The starting design was an antibody Fv against a CSD domain-containing protein from Nocardia, with both chains lying across the target's strands and adjoining loops.

Target, possibly one domain of the full protein: MKTGIVAWYDVKLGYGFIARGAGEKDLFVHFSGLADRDARIPVAGDAVVFDIEVGLRGPKAVNARILAGPGGEPQPAAVPERR

Starting Fv: VH: EVQLQESGPSLVKPSQTLSLTCSVTGDSVTSDDSSWIRKFPGNKLEYMGYIGLFGDTFYHPSLKSRISITRDTSKNQYYLQLNSVTTEDTATYYCARDRGFYWGQGTSVTVSS VL: DIVLTQSPATLSVTPGDSVSLSCRASQSVRFMLHWYQQKSHESPRLLIKYVTLSQSGIPSRFSGSGSGTDFTLSINSVETEDFGMYFCQQRNPKSATFGGGTKLEIK

The two are predicted to dock like this:
């Protein structure tokens, strides 16, 4: 699990970038890599946690979850009491 | 190690099209936003625009009528075309990768009769 | 659209002095502000990204601060190798601009 801050995310383009620490390249994140996409879309300044996979265009964030930020905290997932 | 190298003419006549190439090594051209930046005499920098991972483009509003940024993934290169140049387009041109903050070494272009 | 105004345009100092370089944005760029150094005959060198994040190999005498519209690059105890041009940059999906630069020169 890695952490970073959303640099920007564009809803029309369906992707954005996560700012990381000193010396690290900004990390690509596609809409499909957003774990919280049903609750809300990330905005600049959101703190996120994620894993990294290597895709066709290089490294990308996957399973990215919003921890906190100006867009607010994501709502908890519905209780999984289903059959 | 990511490396960027600009190439193209050093002299272009007014009204012609300036065409520059950026050759990328150590990274795929599609793995970062690929931009062009120029430095005028007098040390002013201008961000000209970029081509994104999926081929989306952004151009500086003052240039958008005459600029084109394209790429060729098979050659791992991206390109600048600037149409209808004038002497005010005389500058050092840099290619850059915005997410990694990498810069080429720059190529000097003079627009003169 | 977004204008970055750097001041002063020129800063003449003696090695050992501590200085601050200002960058003001015409509207908020939040934390999307970066600082570059450019010495004669070199490409711009990234010093600090996202206001405060110093890059590997950058001397600790460089630091960044600010938010929103007002940003500062601080250099504690300027060394002779620090003379040159300094630029701030903001970069957003639909806006990317540089400041006019501050020239740091020997007094």
């Amino acid at each position: 699990m890695k952490t970073g801050i959303v640099a920007w995310y564009d809803v029309k383009l369906g992707y954005g970038f996560i700012a990381r620490g000193a010396g690290e390249k900004d990390l690509f994140v596609h809409f499909s890599g957003l774990a919280d996409r049903d609750a809300r879309i990330p905005v600049a300044g959101d703190a996120v946690v994620f894993d990294i996979e290597v895709g066709l265009r290089g490294p990308k964030a996957v399973n990215a979850r919003i921890l906190a930020g100006p867009g607010g905290e994501p709502q908890p997932a519905a209780v999984p009491e289903r059959r | 190690e990511v490396q960027l190298q600009e190439s193209g003419p050093s002299l272009v006549k007014p009204s012609q099209t300036l065409s520059l190439t950026c050759s990328v090594t150590g990274d795929s051209v599609t793995s970062d936003d690929s931009s062009w930046i120029r430095k005028f005499p007098g040390n002013k920098l201008e961000y000209m625009g970029y081509i994104g991972l999926f081929g989306d483009t952004f151009y500086h509003p003052s240039l958008k009528s005459r600029i084109s940024i394209t790429r060729d993934t098979s050659k791992n290169q991206y390109y600048l075309q600037l149409n209808s140049v004038t002497t005010e387009d005389t500058a050092t041109y840099y290619c850059a990768r915005d997410r990694g903050f990498y810069w080429g070494q720059g190529t000097s272009v003079t627009v003169s009769s | 659209d977004i204008v970055l105004t750097q001041s002063p345009a020129t800063l003449s100092v003696t090695p050992g002095d501590s200085v601050s370089l200002s960058c003001r944005a015409s509207q908020s760029v939040r934390f999307m502000l970066h600082w570059y150094q450019q010495k004669s005959h070199e490409s711009p060198r990234l010093l600090i990204k996202y206001v405060t994040l110093s890059q590997s190999g950058i001397p600790s005498r460089f630091s960044g601060s600010g938010s929103g519209t007002d940003f500062t690059l601080s250099i504690n105890s300027v060394e002779t190798e620090d003379f040159g041009m300094y630029f701030c940059q903001q970069r957003n999906p639909k806006s990317a601009t540089f400041g006019g630069g501050t020239k740091l020169e020997i007094k």

H: and L: mark heavy- and light-chain residues, and unprefixed residues belong to the target. Numbering is sequential along each chain rather than by an antibody scheme. All structures and binding effects here were computed, not measured at the bench.

CDR-H2 covered Y15, F17, F28 and R57, while CDR-H1 and CDR-H3 reached the loop carrying K25 and D26. The light chain lay over I5, A7, W8 and A44 and hydrogen-bonded to the backbone between G21 and E24. Each step mutated the running best, initially this design.

The first step was H:R99K/L:Q55A. H:R99 lay against F17 and K25 and held D26 by a salt bridge and a backbone hydrogen bond, while L:Q55 bonded to the G23 backbone. The pair left the predicted hold on the target far looser. No reliable pose emerged, but lysine's shorter reach or alanine's lack of a polar group may have mattered.

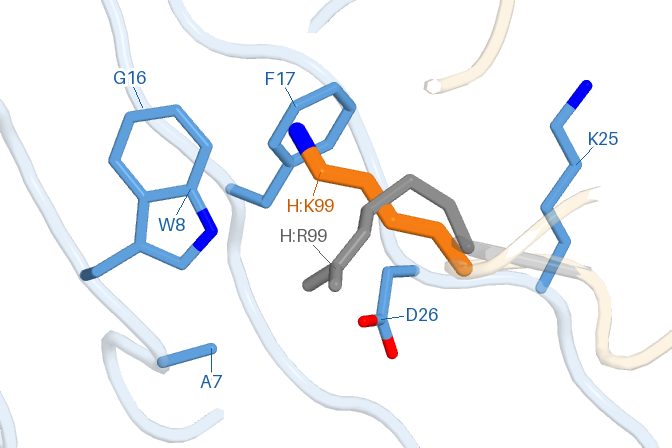
H:R99K overlaid on the earlier pose near F17, K25 and D26, with the old side chain gray, the new one orange and target residues blue. Throughout, dashed lines are the polar contacts of just the one model drawn; the discussion ignores those that don't recur across predictions.

Next came L:R30E/L:K49I. L:R30 hydrogen-bonded to the backbone of A44, and the framework residue L:K49 to that of G21 and E24. What this did, basically, was sharply reduce predicted binding. The variant could not be placed with confidence. Both replacements removed hydrogen-bond donors, which probably suited those backbone oxygens.

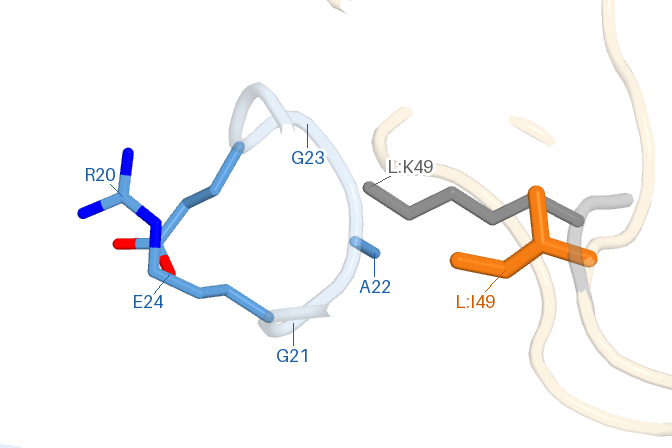
L:K49I overlaid on the earlier pose beside R20 through E24.

H:S31R/H:L53R/L:Y50L changed a serine bonded to K25, a leucine touching F17, F28 and R57, and a tyrosine that covered A7 and A19 and bonded to D26. For this trio, predicted binding was much lower. The pose was uncertain, though adding arginines near the positive K25 and R57 was a plausible liability, as was losing the tyrosine hydroxyl.

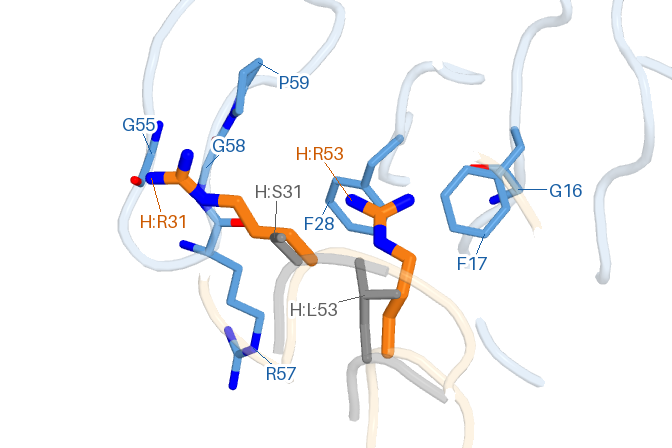
H:L53R and H:S31R overlaid on the earlier pose near F17, F28 and R57.

H:D33N altered an aspartate that only grazed W8 and F17. Next to the running best, still the starting design, this variant was predicted to bind worse. It gave no dependable pose, so contacts could not explain the drop.

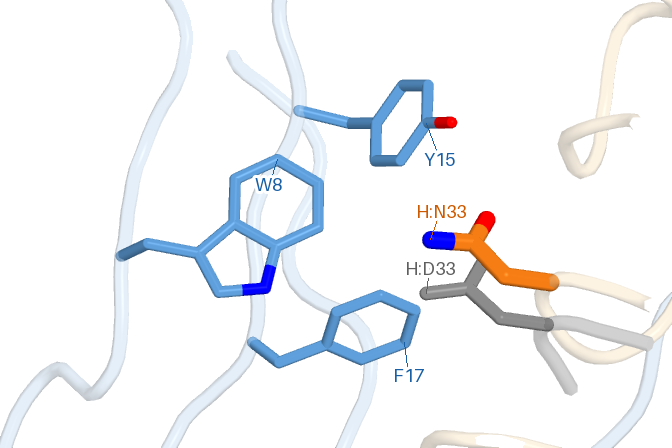
H:D33N with W8, Y15 and F17.

H:L53Y/L:M32N replaced the leucine over F17 and F28 and a methionine resting on A7. According to the prediction, the pair made the binder better at holding the target, and it became the running best. The pose shifted, with H:Y53 lying against F28 and R57 and adding a hydrogen bond to the R57 backbone, while L:N32 bonded to the A7 backbone. Both may have helped by pairing with exposed main chain, but their shares could not be separated.

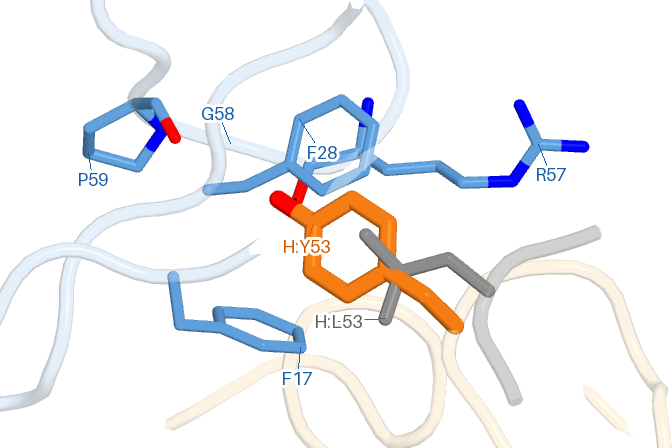
H:L53Y with F17, F28 and R57.

In H:D33S/L:K49R, the aspartate had been brushing F17 and the lysine bonding to the G21 and E24 backbone. This left the modelled hold looser. H:S33 still hardly reached F17. L:R49 added a bond to the R20 backbone, but H:Y53 lost one to R57 and L:Q55 lost its bond to G23, so the local gain may have cost more elsewhere.

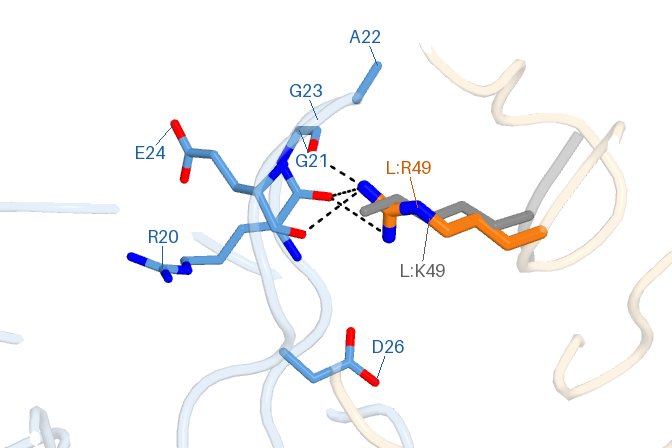
L:K49R beside R20 through E24 and D26.

H:D33I/H:F101Y/L:L53Q changed residues in marginal contact with F17, D26 and R20, respectively. The effect was to boost predicted binding, and all three were carried forward. In a shifted pose, H:I33 nestled against W8, Y15 and F17, L:Q53 touched A22 and bonded to the G21 backbone, and H:Y101 made no lasting contact. H:D27 and H:S31 let go of K25. A hydrophobic side chain on that aromatic patch seemed the likeliest benefit, although no variant isolated it.

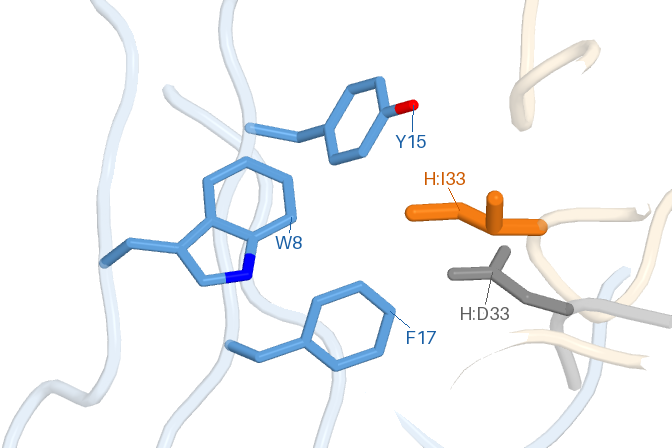
H:D33I with W8, Y15 and F17.

H:I33V/H:D56F/L:F31W followed. Besides that isoleucine, it changed an aspartate that touched L13 and hydrogen-bonded to Y15, and a phenylalanine covering I5, A7, A44 and G45. Computed binding was far lower, with no trustworthy pose. Less reach at H:33, a lost hydrogen bond at H:56 or crowding at L:31 could each have contributed.

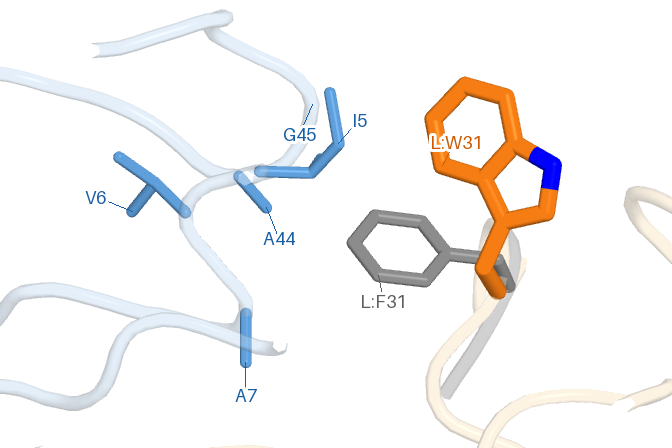
L:F31W overlaid on the earlier pose near I5, A7, A44 and G45.

H:Y53M/L:F31H changed the same phenylalanine and the tyrosine now spanning Y15, F17, F28 and R57. Next to the running best, it was expected to bind worse. H:M53 kept the tyrosine's partners, but L:H31 retained only A44. H:I33 also slipped off Y15, and H:Y102 lost a bond to K25. Histidine was perhaps too small and polar for the patch around I5.

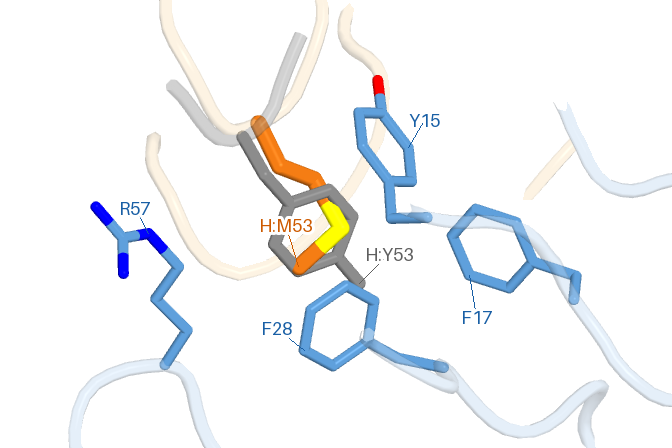
H:Y53M with Y15, F17, F28 and R57.

In H:S31R/L:F31D/L:P93W, the serine had been bonding to the R57 backbone, the phenylalanine covering its nonpolar patch, and the proline sitting against W8 and D10. The prediction made this binder much worse at holding the target. No pose was convincing, but arginine beside R57, a carboxylate on a greasy surface and extra bulk at W8 were all suspects.

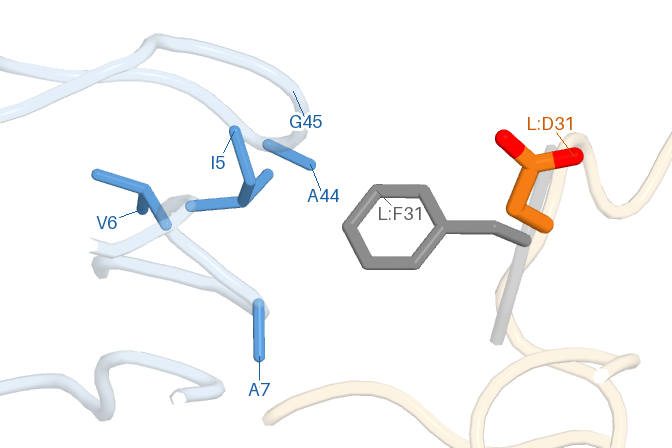
L:F31D overlaid on the earlier pose near I5, A7, A44 and G45.

L:F31Y simply added a hydroxyl to the ring over I5, A7, A44 and G45. It left the predicted hold far looser. The tyrosine hydrogen-bonded to the backbone of V6 and G45 but gave up A7 and A44, and H:I33 lost Y15. Apparently, accommodating the hydroxyl cost more in nonpolar fit than the new bonds repaid.

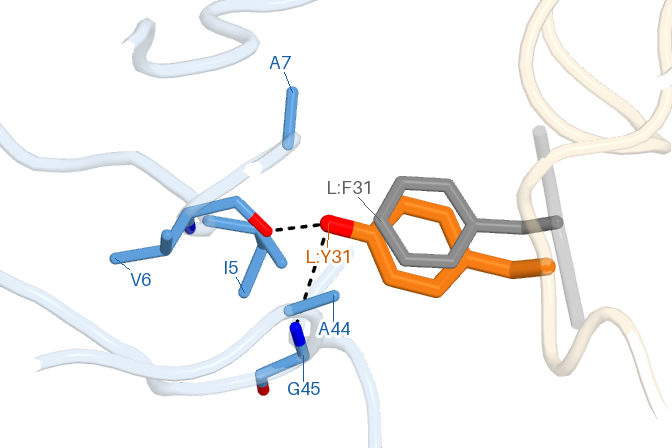
L:F31Y with I5, V6, A7, A44 and G45.

H:S31N/H:I33D/L:N32Y changed the residues bonded to the R57 and A7 backbones, plus the isoleucine on W8, Y15 and F17. What it did was greatly reduce modelled binding. H:N31 and L:Y32 preserved those bonds, but H:D33 merely skimmed Y15. Uncovering the aromatic patch was a likely cause, although L:F31 also lost I5 and H:F54 lost R57.

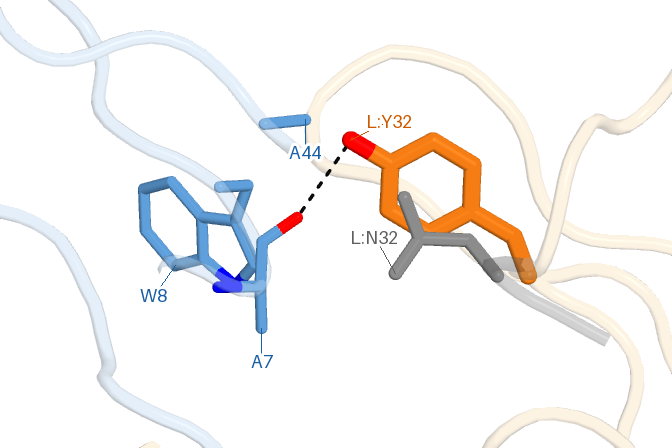
L:N32Y with A7, W8 and A44.

H:Y53I, on its own, removed the ring lying against Y15, F17, F28 and R57. For this mutation, predicted binding was lower. Isoleucine kept the aromatic partners and a backbone bond to Y15 but not R57, while H:I33 lost Y15 and H:Y102 its bond to K25. The shorter, branched side chain probably could not span the site.

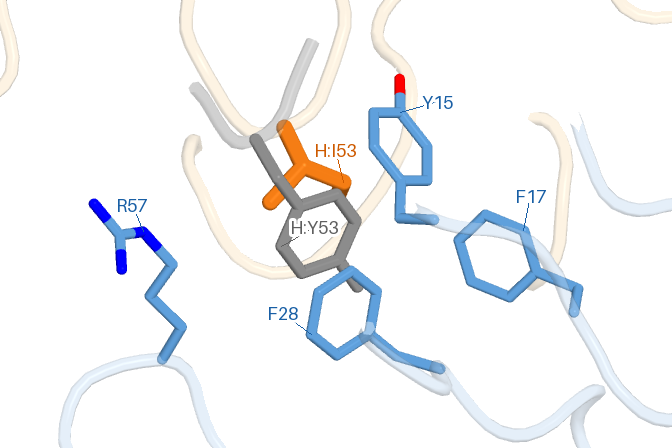
H:Y53I with Y15, F17, F28 and R57.

H:D98E lengthened a CDR-H3 residue that had no persistent target contact. Next to the running best, the variant was predicted to bind better, and it was kept. The glutamate only just reached D26, so direct contacts did not explain the gain.

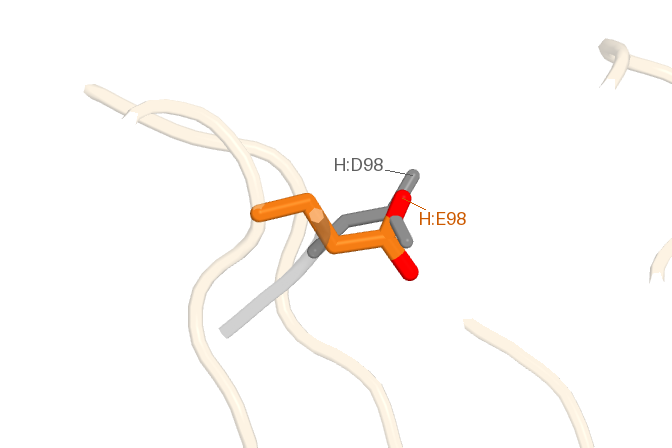
H:D98E, with no target residue close enough to be drawn.

H:Y53I was then tried on this new background, where the tyrosine also made a backbone bond to R57. According to the prediction, it made the binder far worse at holding the target. Isoleucine again lost R57, and H:S31 lost its bond there too, supporting the idea that the tyrosine secured this loop.

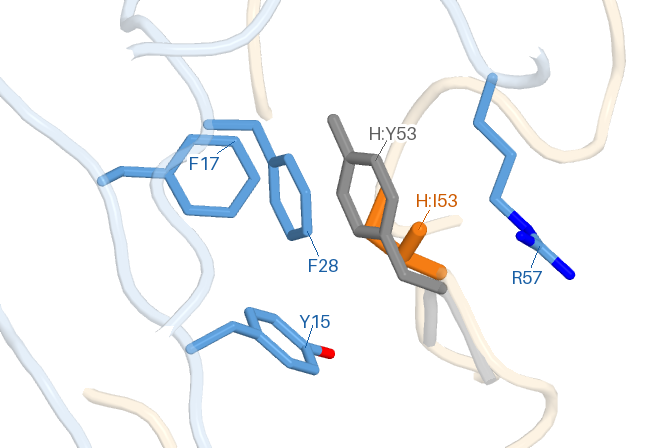
H:Y53I on the H:E98 background, with Y15, F17, F28 and R57.

H:R99P/H:Y102W/L:P93H changed the arginine paired with the D26 backbone, the tyrosine bonded to K25, and the proline against W8 and D10. It left the computed hold much looser. H:P99 still touched F17, K25 and D26 but lost the backbone bond, and H:W102 had no stable contact. L:H93 gained a bond to D10, which probably could not offset the weakened grip on the K25 loop.

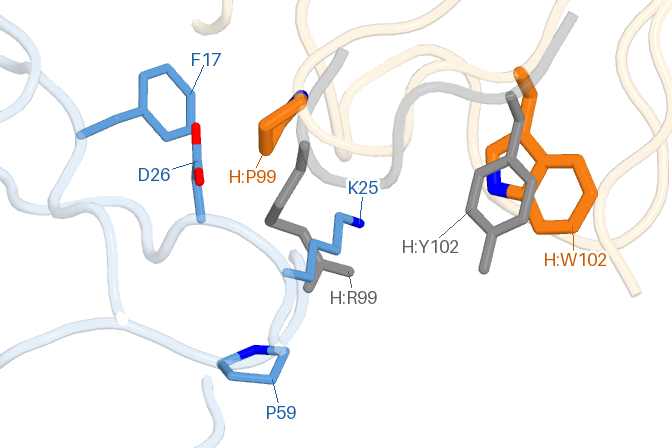
H:R99P and H:Y102W with F17, K25, D26 and P59.

The best design overall carried H:D33I/H:L53Y/H:D98E/H:F101Y/L:M32N/L:L53Q. It was predicted to bind far better than the start, with a confidently modelled interface.

Final Fv: VH: EVQLQESGPSLVKPSQTLSLTCSVTGDSVTSDISSWIRKFPGNKLEYMGYIGYFGDTFYHPSLKSRISITRDTSKNQYYLQLNSVTTEDTATYYCARERGYYWGQGTSVTVSS VL: DIVLTQSPATLSVTPGDSVSLSCRASQSVRFNLHWYQQKSHESPRLLIKYVTQSQSGIPSRFSGSGSGTDFTLSINSVETEDFGMYFCQQRNPKSATFGGGTKLEIK

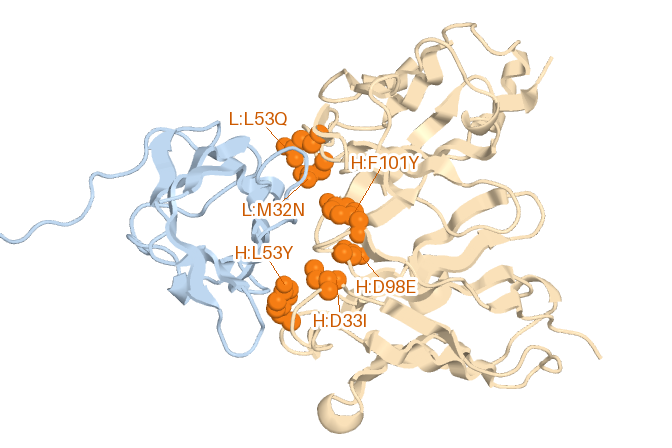
The final complex, with the target pale blue, the binder pale orange and side chains that differ from the start as orange spheres.

The predictions favored nonpolar cover for this target's strands: isoleucine at H:33 over W8, Y15 and F17, tyrosine at H:53 reaching from the aromatics to R57, H:F54 alongside it, and phenylalanine at L:31 over I5, A7 and A44. Around that core they favored hydrogen-bonding partners, with H:S31, L:N32, L:K49 and L:Q53 meeting backbone, H:D56 meeting Y15, and H:R99, H:Y101, H:Y102 and L:Y50 holding K25 and D26. Glutamate was preferred to aspartate at H:98, for unclear reasons.

The clearest things to avoid were isoleucine at H:53 and tyrosine at L:31, each tested alone. Small polar residues at H:33, arginines near R57 and replacements for H:R99 also fared poorly, though mostly alongside other mutations. Extra hydrogen bonds were not predicted to pay when they came at the expense of the nonpolar fit.